User: The target is the ribonuclease P protein component from Bdellovibrionota.

Target sequence: MSSKGKLSFPPSARIRRKAEFERVQSLGKRHASTHFVILFAPAPAGESRLGTIISKKVDKRAARRNRLRRRLREIFRSNRAKLTKIVDLVIIARREATELEFCEVEQELNRSLLKIRLLETV

Starting binder: GFDLILSPEKGKVTSVSEDPNAIVVKVIAEIKDGKIHVTLRDKDGKIHEAVLPQEPYVAAILHVQGKDIFIMIEKDENGNFHITVSEVDLEQ

Computed backbone of the complex, before any changes:
Amino acid sequence: MSSKGKLSFPPSARIRRKAEFERVQSLGKRHASTHFVILFAPAPAGESRLGTIISKKVDKRAARRNRLRRRLREIFRSNRAKLTKIVDLVIIARREATELEFCEVEQELNRSLLKIRLLETV
Amino acid sequence: GFDLILSPEKGKVTSVSEDPNAIVVKVIAEIKDGKIHVTLRDKDGKIHEAVLPQEPYVAAILHVQGKDIFIMIEKDENGNFHITVSEVDLEQ
């Protein structure tokens, strides 16, 4: 029960609404990699948040889109405290993103986060 | 969904859905005043518009017929804009 719905990834840390996405898109910066487009802007709430966009054009199977969404959340959760800035981060899946293995998703996103300096090399 | 290629030379592209059950029946993408205007006509004839900068990766969401419609624009190496229009579920 404790991990169901909002408690394990609270609603305050998720970007779900059209208006919130539009704010990040209009104010933020963009970075693209092979399978993802990342939008990011300063977070108004003072804590980093994640939005994910995986359209049916990327994969028509809801189970596959949900699996990728869960992987993106886990990668975000593991990096959240290490981010160099407090941001609203929106990750948009591109074609074939649902075909990647977890380690491939993680490596590609971490490389992007390093390039945009939301992560730093140790 | 829709896939359109908008060339800066032509400045406009139109696509019509072949799906009789489609919520969005027509998409027009046009370069006007330095921006990309994406116009959707829904099955009831209602018009929805997104105005996006000419940047390599831009996106918008429109609410159409109770659904969220995602517009993604990606610029290719030849300067053409690849525009996709599809349903998206923003719930988590």

All structures and binding effects here are predictions, and none of these binders has been made or tested.

What does the mutation M72V, in the binder's seventh strand, do?

Reply: Predicted binding is essentially unchanged, so the starting design remains the parent sequence. Met72 rests against target Val37, whereas the shorter valine makes no lasting contact. Binder Tyr57 also loses its backbone hydrogen bond to target Arg30 and its contact with Ala32, apparently at little cost.

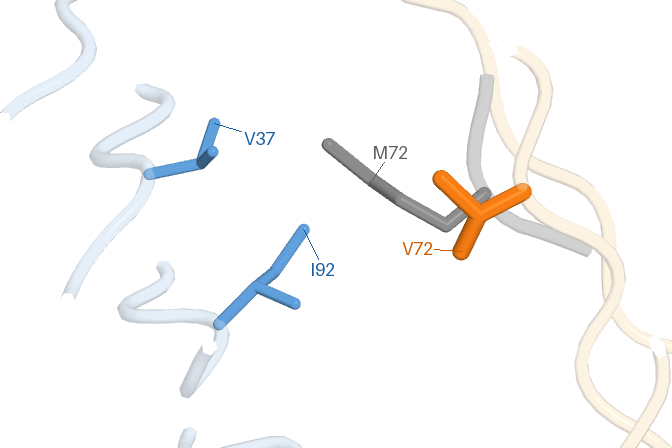
M72V beside target Val37 and Ile92, with the old side chain in gray, the new one in orange and target residues in blue. Here and below, any dashes link polar atoms that lie close in one sampled model; the discussion ignores those that don't recur across predictions.

User: What about V58E, in the sixth strand?

Reply: The modelled interaction gets weaker, and the mutation is dropped. Val58 only grazes target Gln25 and Arg30. Glutamate hydrogen-bonds to the first and forms a salt bridge with the second, but binder Glu55 loses its own bridge to Arg30, so the gain may be merely an exchange. Elsewhere, binder His63 meets target Lys18, while binder Val88 leaves target Ser55.

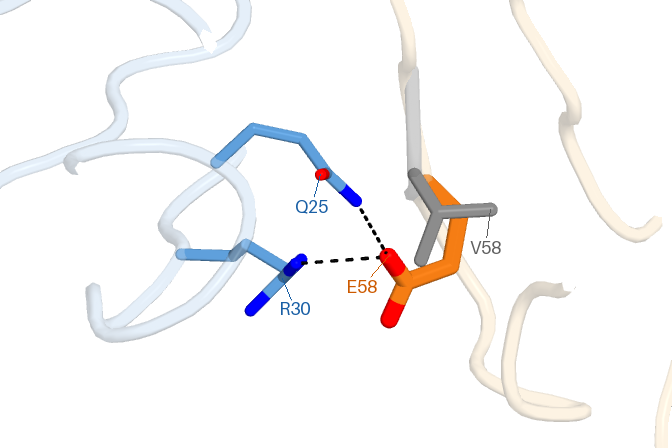
V58E with target Gln25 and Arg30.

User: And L90F, in the loop near the binder's C-terminus?

Reply: This is predicted to improve binding, and the candidate becomes the parent sequence. Leu90 just brushes target Arg16, Lys18 and Ile53. Phenylalanine settles against these and reaches Arg17 and Phe21 too. Its broad ring probably suits both the hydrophobic residues and the nonpolar stems of the basic side chains.

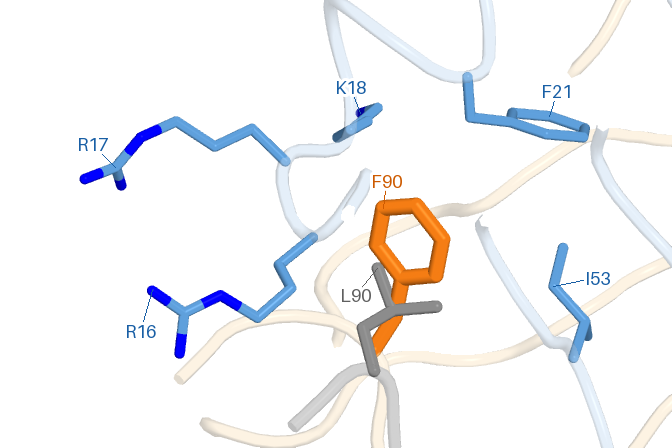
L90F with target Arg16, Arg17, Lys18, Phe21 and Ile53.

User: How does M72F fare on that background?

Reply: The modelled interaction gets stronger, so Phe72 is carried forward with Phe90. In the parent sequence, Met72 touches Val37 and Ile92 on the target's strands, and phenylalanine has the same partners. Contacts alone don't explain the gain, though a rigid ring may fill the space better than a flexible chain.

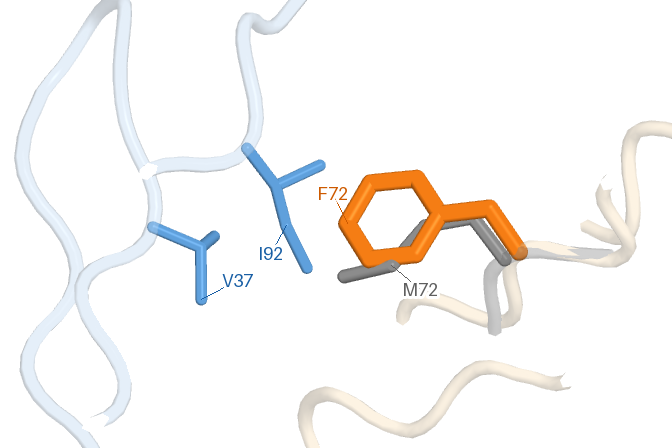
M72F with target Val37 and Ile92.

User: What happens with S86D, in the eighth strand?

Reply: It is predicted to impair binding severely and is discarded. Ser86 hydrogen-bonds to target Ser55 and lies against Lys57. Aspartate touches this loop and bonds to the backbone of Lys56 and Lys57, but gives up the Ser55 bond and forms no salt bridge. Backbone hydrogen bonds from binder Ile61 to target Lys18 and binder Gln92 to target Arg73 also go, as does Phe90's contact with target Arg17. Accommodating the carboxylate may shift the binder.

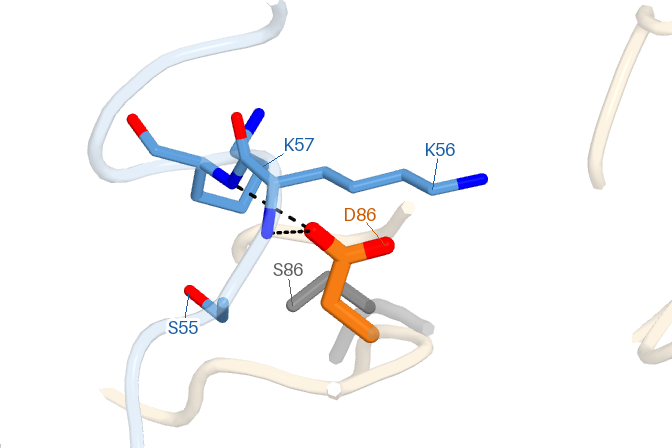
S86D with target Ser55, Lys56 and Lys57.

User: What does F70L do in the seventh strand?

Reply: Modelled binding stays about level, and the parent sequence keeps Phe70. The ring contacts target Ile53 and Ile92, while leucine retains only Ile53, which suggests that a smaller hydrophobic group is enough. Binder Ser86 meanwhile switches its hydrogen bond from target Ser55 to the Lys57 backbone.

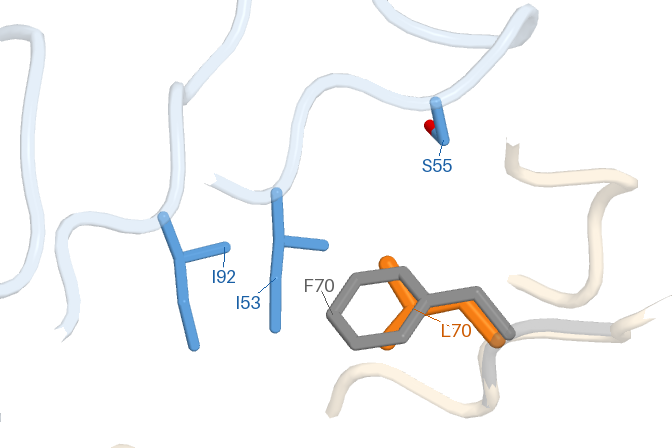
F70L with target Ile53, Ser55 and Ile92.

User: How about V58D?

Reply: The modelled interaction gets much weaker, so valine stays. Aspartate turns a glancing contact into a salt bridge with target Arg30, and binder Tyr57 reaches target Arg94. However, binder Glu87 loses its backbone hydrogen bond and close contact with target Lys56, and binder Val88 leaves target Ser55. Aspartate is a poor strand former, which might unsettle the binder's sheet.

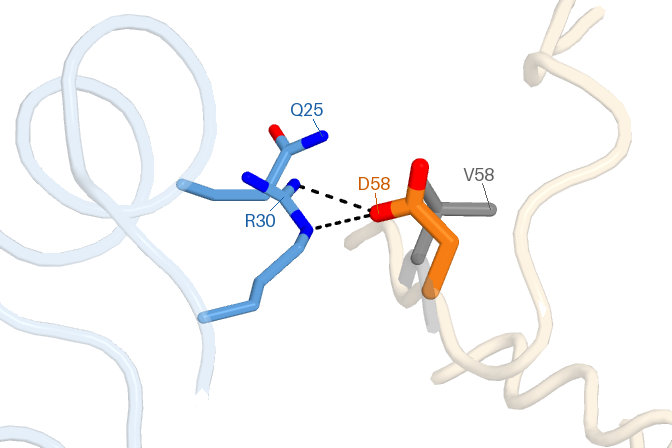
V58D with target Gln25 and Arg30.

User: And V25T, in the binder's third strand?

Reply: No real change in binding is predicted, and it isn't adopted. Neither of these similarly shaped residues engages the target consistently. Binder Ser86 gains a hydrogen bond to the target's Lys57 backbone, while binder Gln92 loses its bond to Arg73.

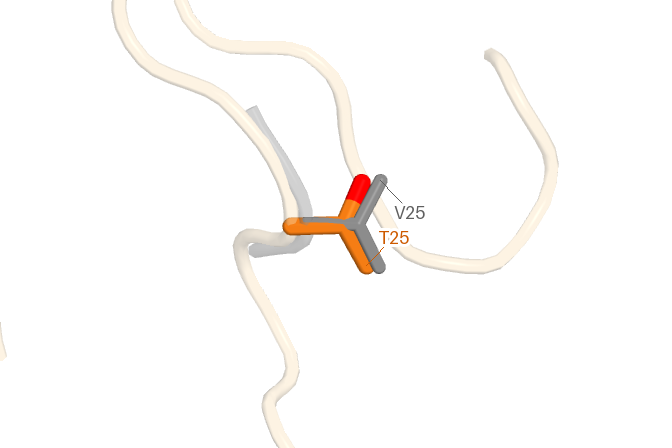
V25T, with no target residue near enough to be drawn.

User: What is the effect of F70E?

Reply: Predicted binding is greatly impaired, and the mutation is rejected. Phe70 covers target Ile53 and Ile92, but with glutamate the complex cannot be modelled reliably, so the new contacts are unknown. Since leucine is tolerated, the likely problem is placing a charge against a hydrophobic patch.

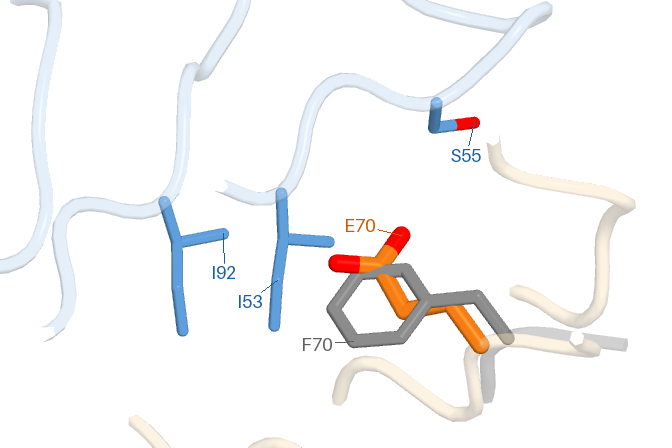
F70E with target Ile53, Ser55 and Ile92.

User: What about F2L, in the first strand?

Reply: The modelled interaction holds steady, and the parent sequence stands. Phe2 only skims target Lys57, and leucine has no persistent contact, so there seems little to lose. Binder Gln92's bond to target Arg73 again disappears without evident cost.

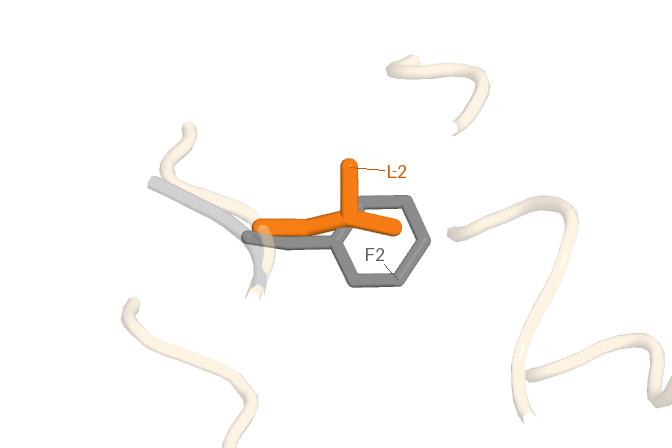
F2L, with no target residue within drawing range.

User: And next door, D3E?

Reply: This mutation is predicted to impair binding, so Asp3 stays. Both acids form a salt bridge with target Lys57, and glutamate also lies against it. The Gln92 bond to target Arg73 is lost, but that also happens in neutral candidates. The contacts leave the decline unexplained, though the longer chain may be costlier to hold in place.

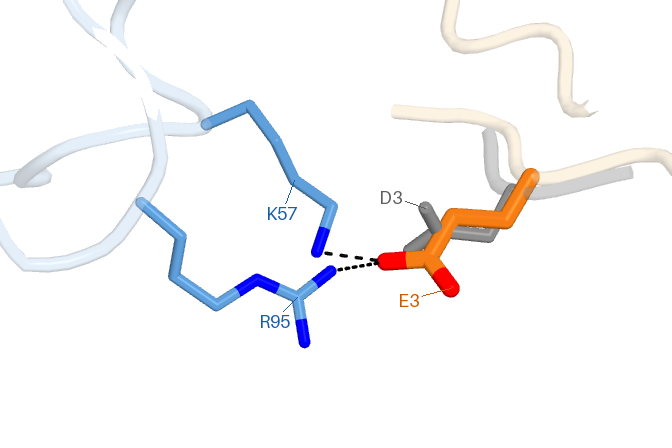
D3E with target Lys57 and Arg95.

User: How does F72L compare with the parent sequence?

Reply: Its modelled interaction is far weaker, and it is set aside. Phe72 sits against target Val37 and Ile92, whereas leucine only brushes Ile92. Hydrophobicity alone seems insufficient without the ring's reach and flat face.

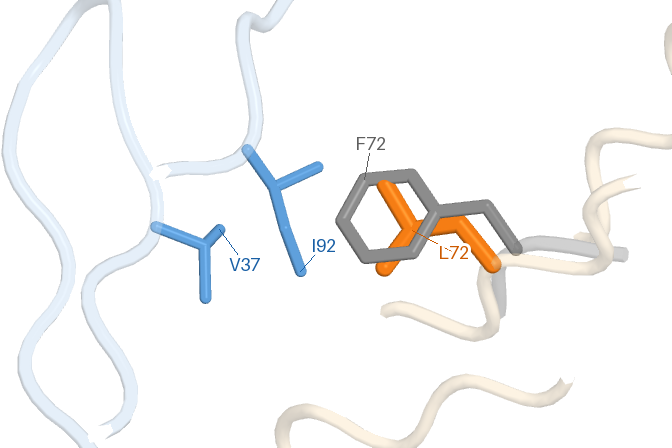
F72L with target Val37 and Ile92.

User: What does V58S do?

Reply: Predicted binding weakens sharply, so Val58 is retained. Valine lightly touches target Gln25 and Arg30, and serine just Gln25, a difference that hardly accounts for the result. Like glutamate and aspartate, serine lacks valine's branch at the beta carbon, which may help hold this strand in shape.

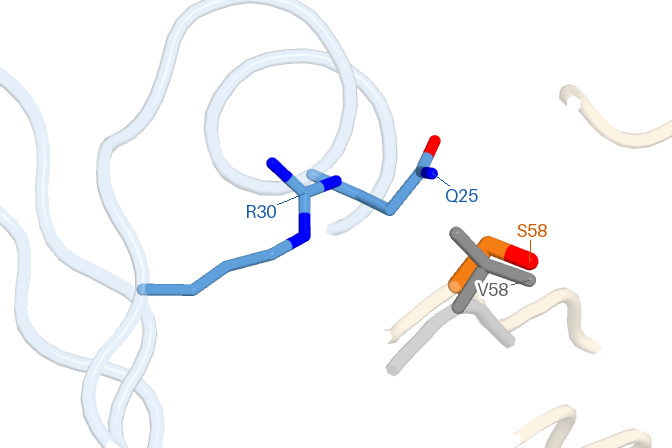
V58S with target Gln25 and Arg30.

User: And F72V?

Reply: Valine is predicted to impair binding heavily, and Phe72 stays. The ring's contacts with target Val37 and Ile92 vanish. Binder Tyr57 picks up Ile92 but loses target Ala32 and its bond to Arg30, and binder Gln92 releases target Arg73. Valine was neutral against methionine in the starting design, which suggests that the advantage belongs to the ring.

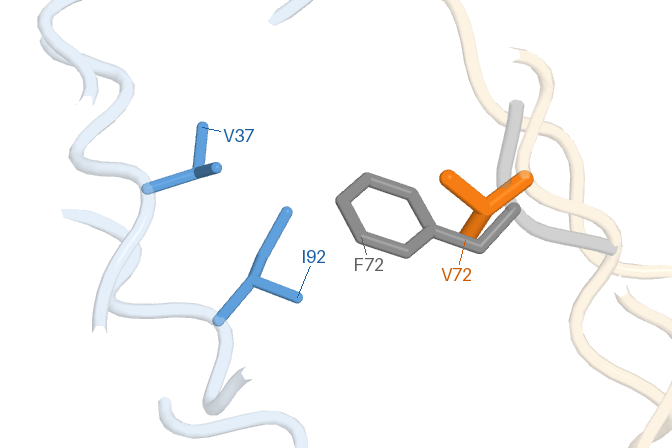
F72V with target Val37 and Ile92.

User: What happens with A59F, in the sixth strand?

Reply: The modelled interaction gets stronger, and Phe59 joins Phe72 and Phe90 in the parent sequence. Ala59 offers only a backbone hydrogen bond to target Gln25. Phenylalanine keeps it and nestles among Phe21, Gln25, Leu39, Ile53 and Ile92, apparently filling a largely hydrophobic hollow between the target's helix and sheet. Binder Asp89 gains a backbone hydrogen bond to target Arg69, binder Ser86 trades target Ser55 for the Lys57 backbone, and Phe90 leaves target Arg16 and Arg17.

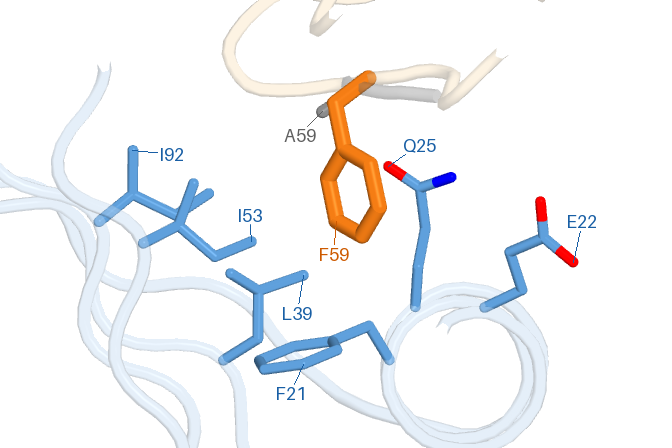
A59F with target Phe21, Glu22, Gln25, Leu39, Ile53 and Ile92.

User: What about E87I, in the eighth strand?

Reply: Binding is predicted to stay much the same, so Glu87 remains. Isoleucine loses the salt bridge with target Lys56 but preserves the close contact and the backbone-to-backbone hydrogen bond. Those probably matter more than the charge.

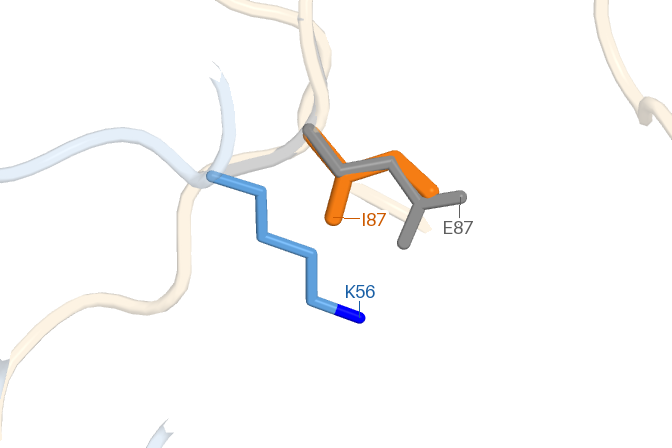
E87I with target Lys56.

User: How does V58T fare?

Reply: It leaves the modelled interaction about where it was and isn't carried forward. Threonine grazes target Gln25 and Arg30 just as valine does. It is polar like serine but beta-branched like valine, supporting the idea that shape and strand preference govern this position.

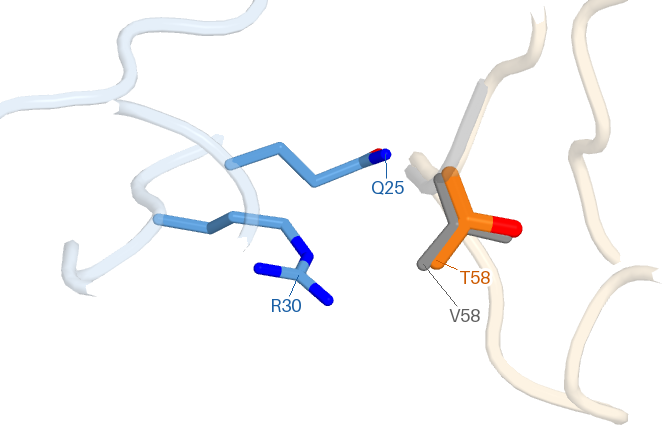
V58T with target Gln25 and Arg30.

User: And F2Y?

Reply: Predicted binding shows no appreciable change, and Phe2 stays. Either ring makes only marginal contact with target Lys57, and the added hydroxyl finds no partner on the target.

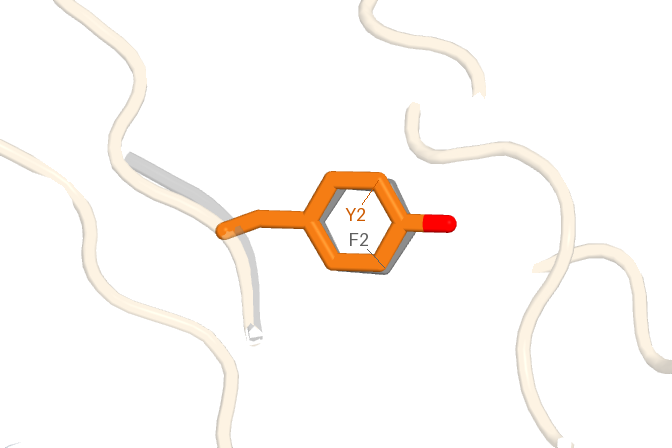
F2Y, with no target residue close enough to be shown.

User: Which design is best overall, and what does this target want from a binder?

Reply: The best candidate combines L90F, M72F and A59F. It is predicted to bind far better than the starting design, with a confidently modelled interface.

Final sequence: GFDLILSPEKGKVTSVSEDPNAIVVKVIAEIKDGKIHVTLRDKDGKIHEAVLPQEPYVFAILHVQGKDIFIFIEKDENGNFHITVSEVDFEQ

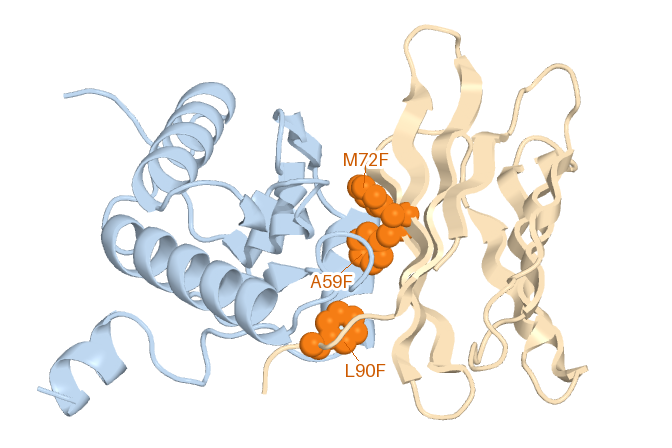
The whole final complex, with the target in pale blue, the binder in pale orange and the side chains that differ from the start as orange spheres.

The predictions favor aromatic rings over the target's hydrophobic surface. In the final model, binder Phe59 occupies the hollow around target Phe21, Leu39, Ile53 and Ile92, while Phe72 meets Ile92 and Phe90 meets Phe21. Position 70 needs a hydrophobic side chain against target Ile53, with leucine about as good as phenylalanine. Binder Tyr57 extends the coverage to target Ala32 and Val37.

Along the target's Ser55 to Lys57 loop, the predictions prefer serine to aspartate at binder position 86 and aspartate to glutamate at 3, while 87 keeps its backbone pairing with either glutamate or isoleucine. Binder Glu55, Glu74, Asp89 and Glu91 form salt bridges with target Arg30, Arg94, Arg65 and Arg73 respectively, although their individual worth is unexamined. Position 58 does best with beta-branched valine or threonine, and positions 2 and 25 tolerate conservative changes.

The predictions argue against shrinking Phe72, putting an acid at 70 or removing the branch at 58. They also caution against adding acids simply because the target is basic, since even those that form a new salt bridge weaken modelled binding.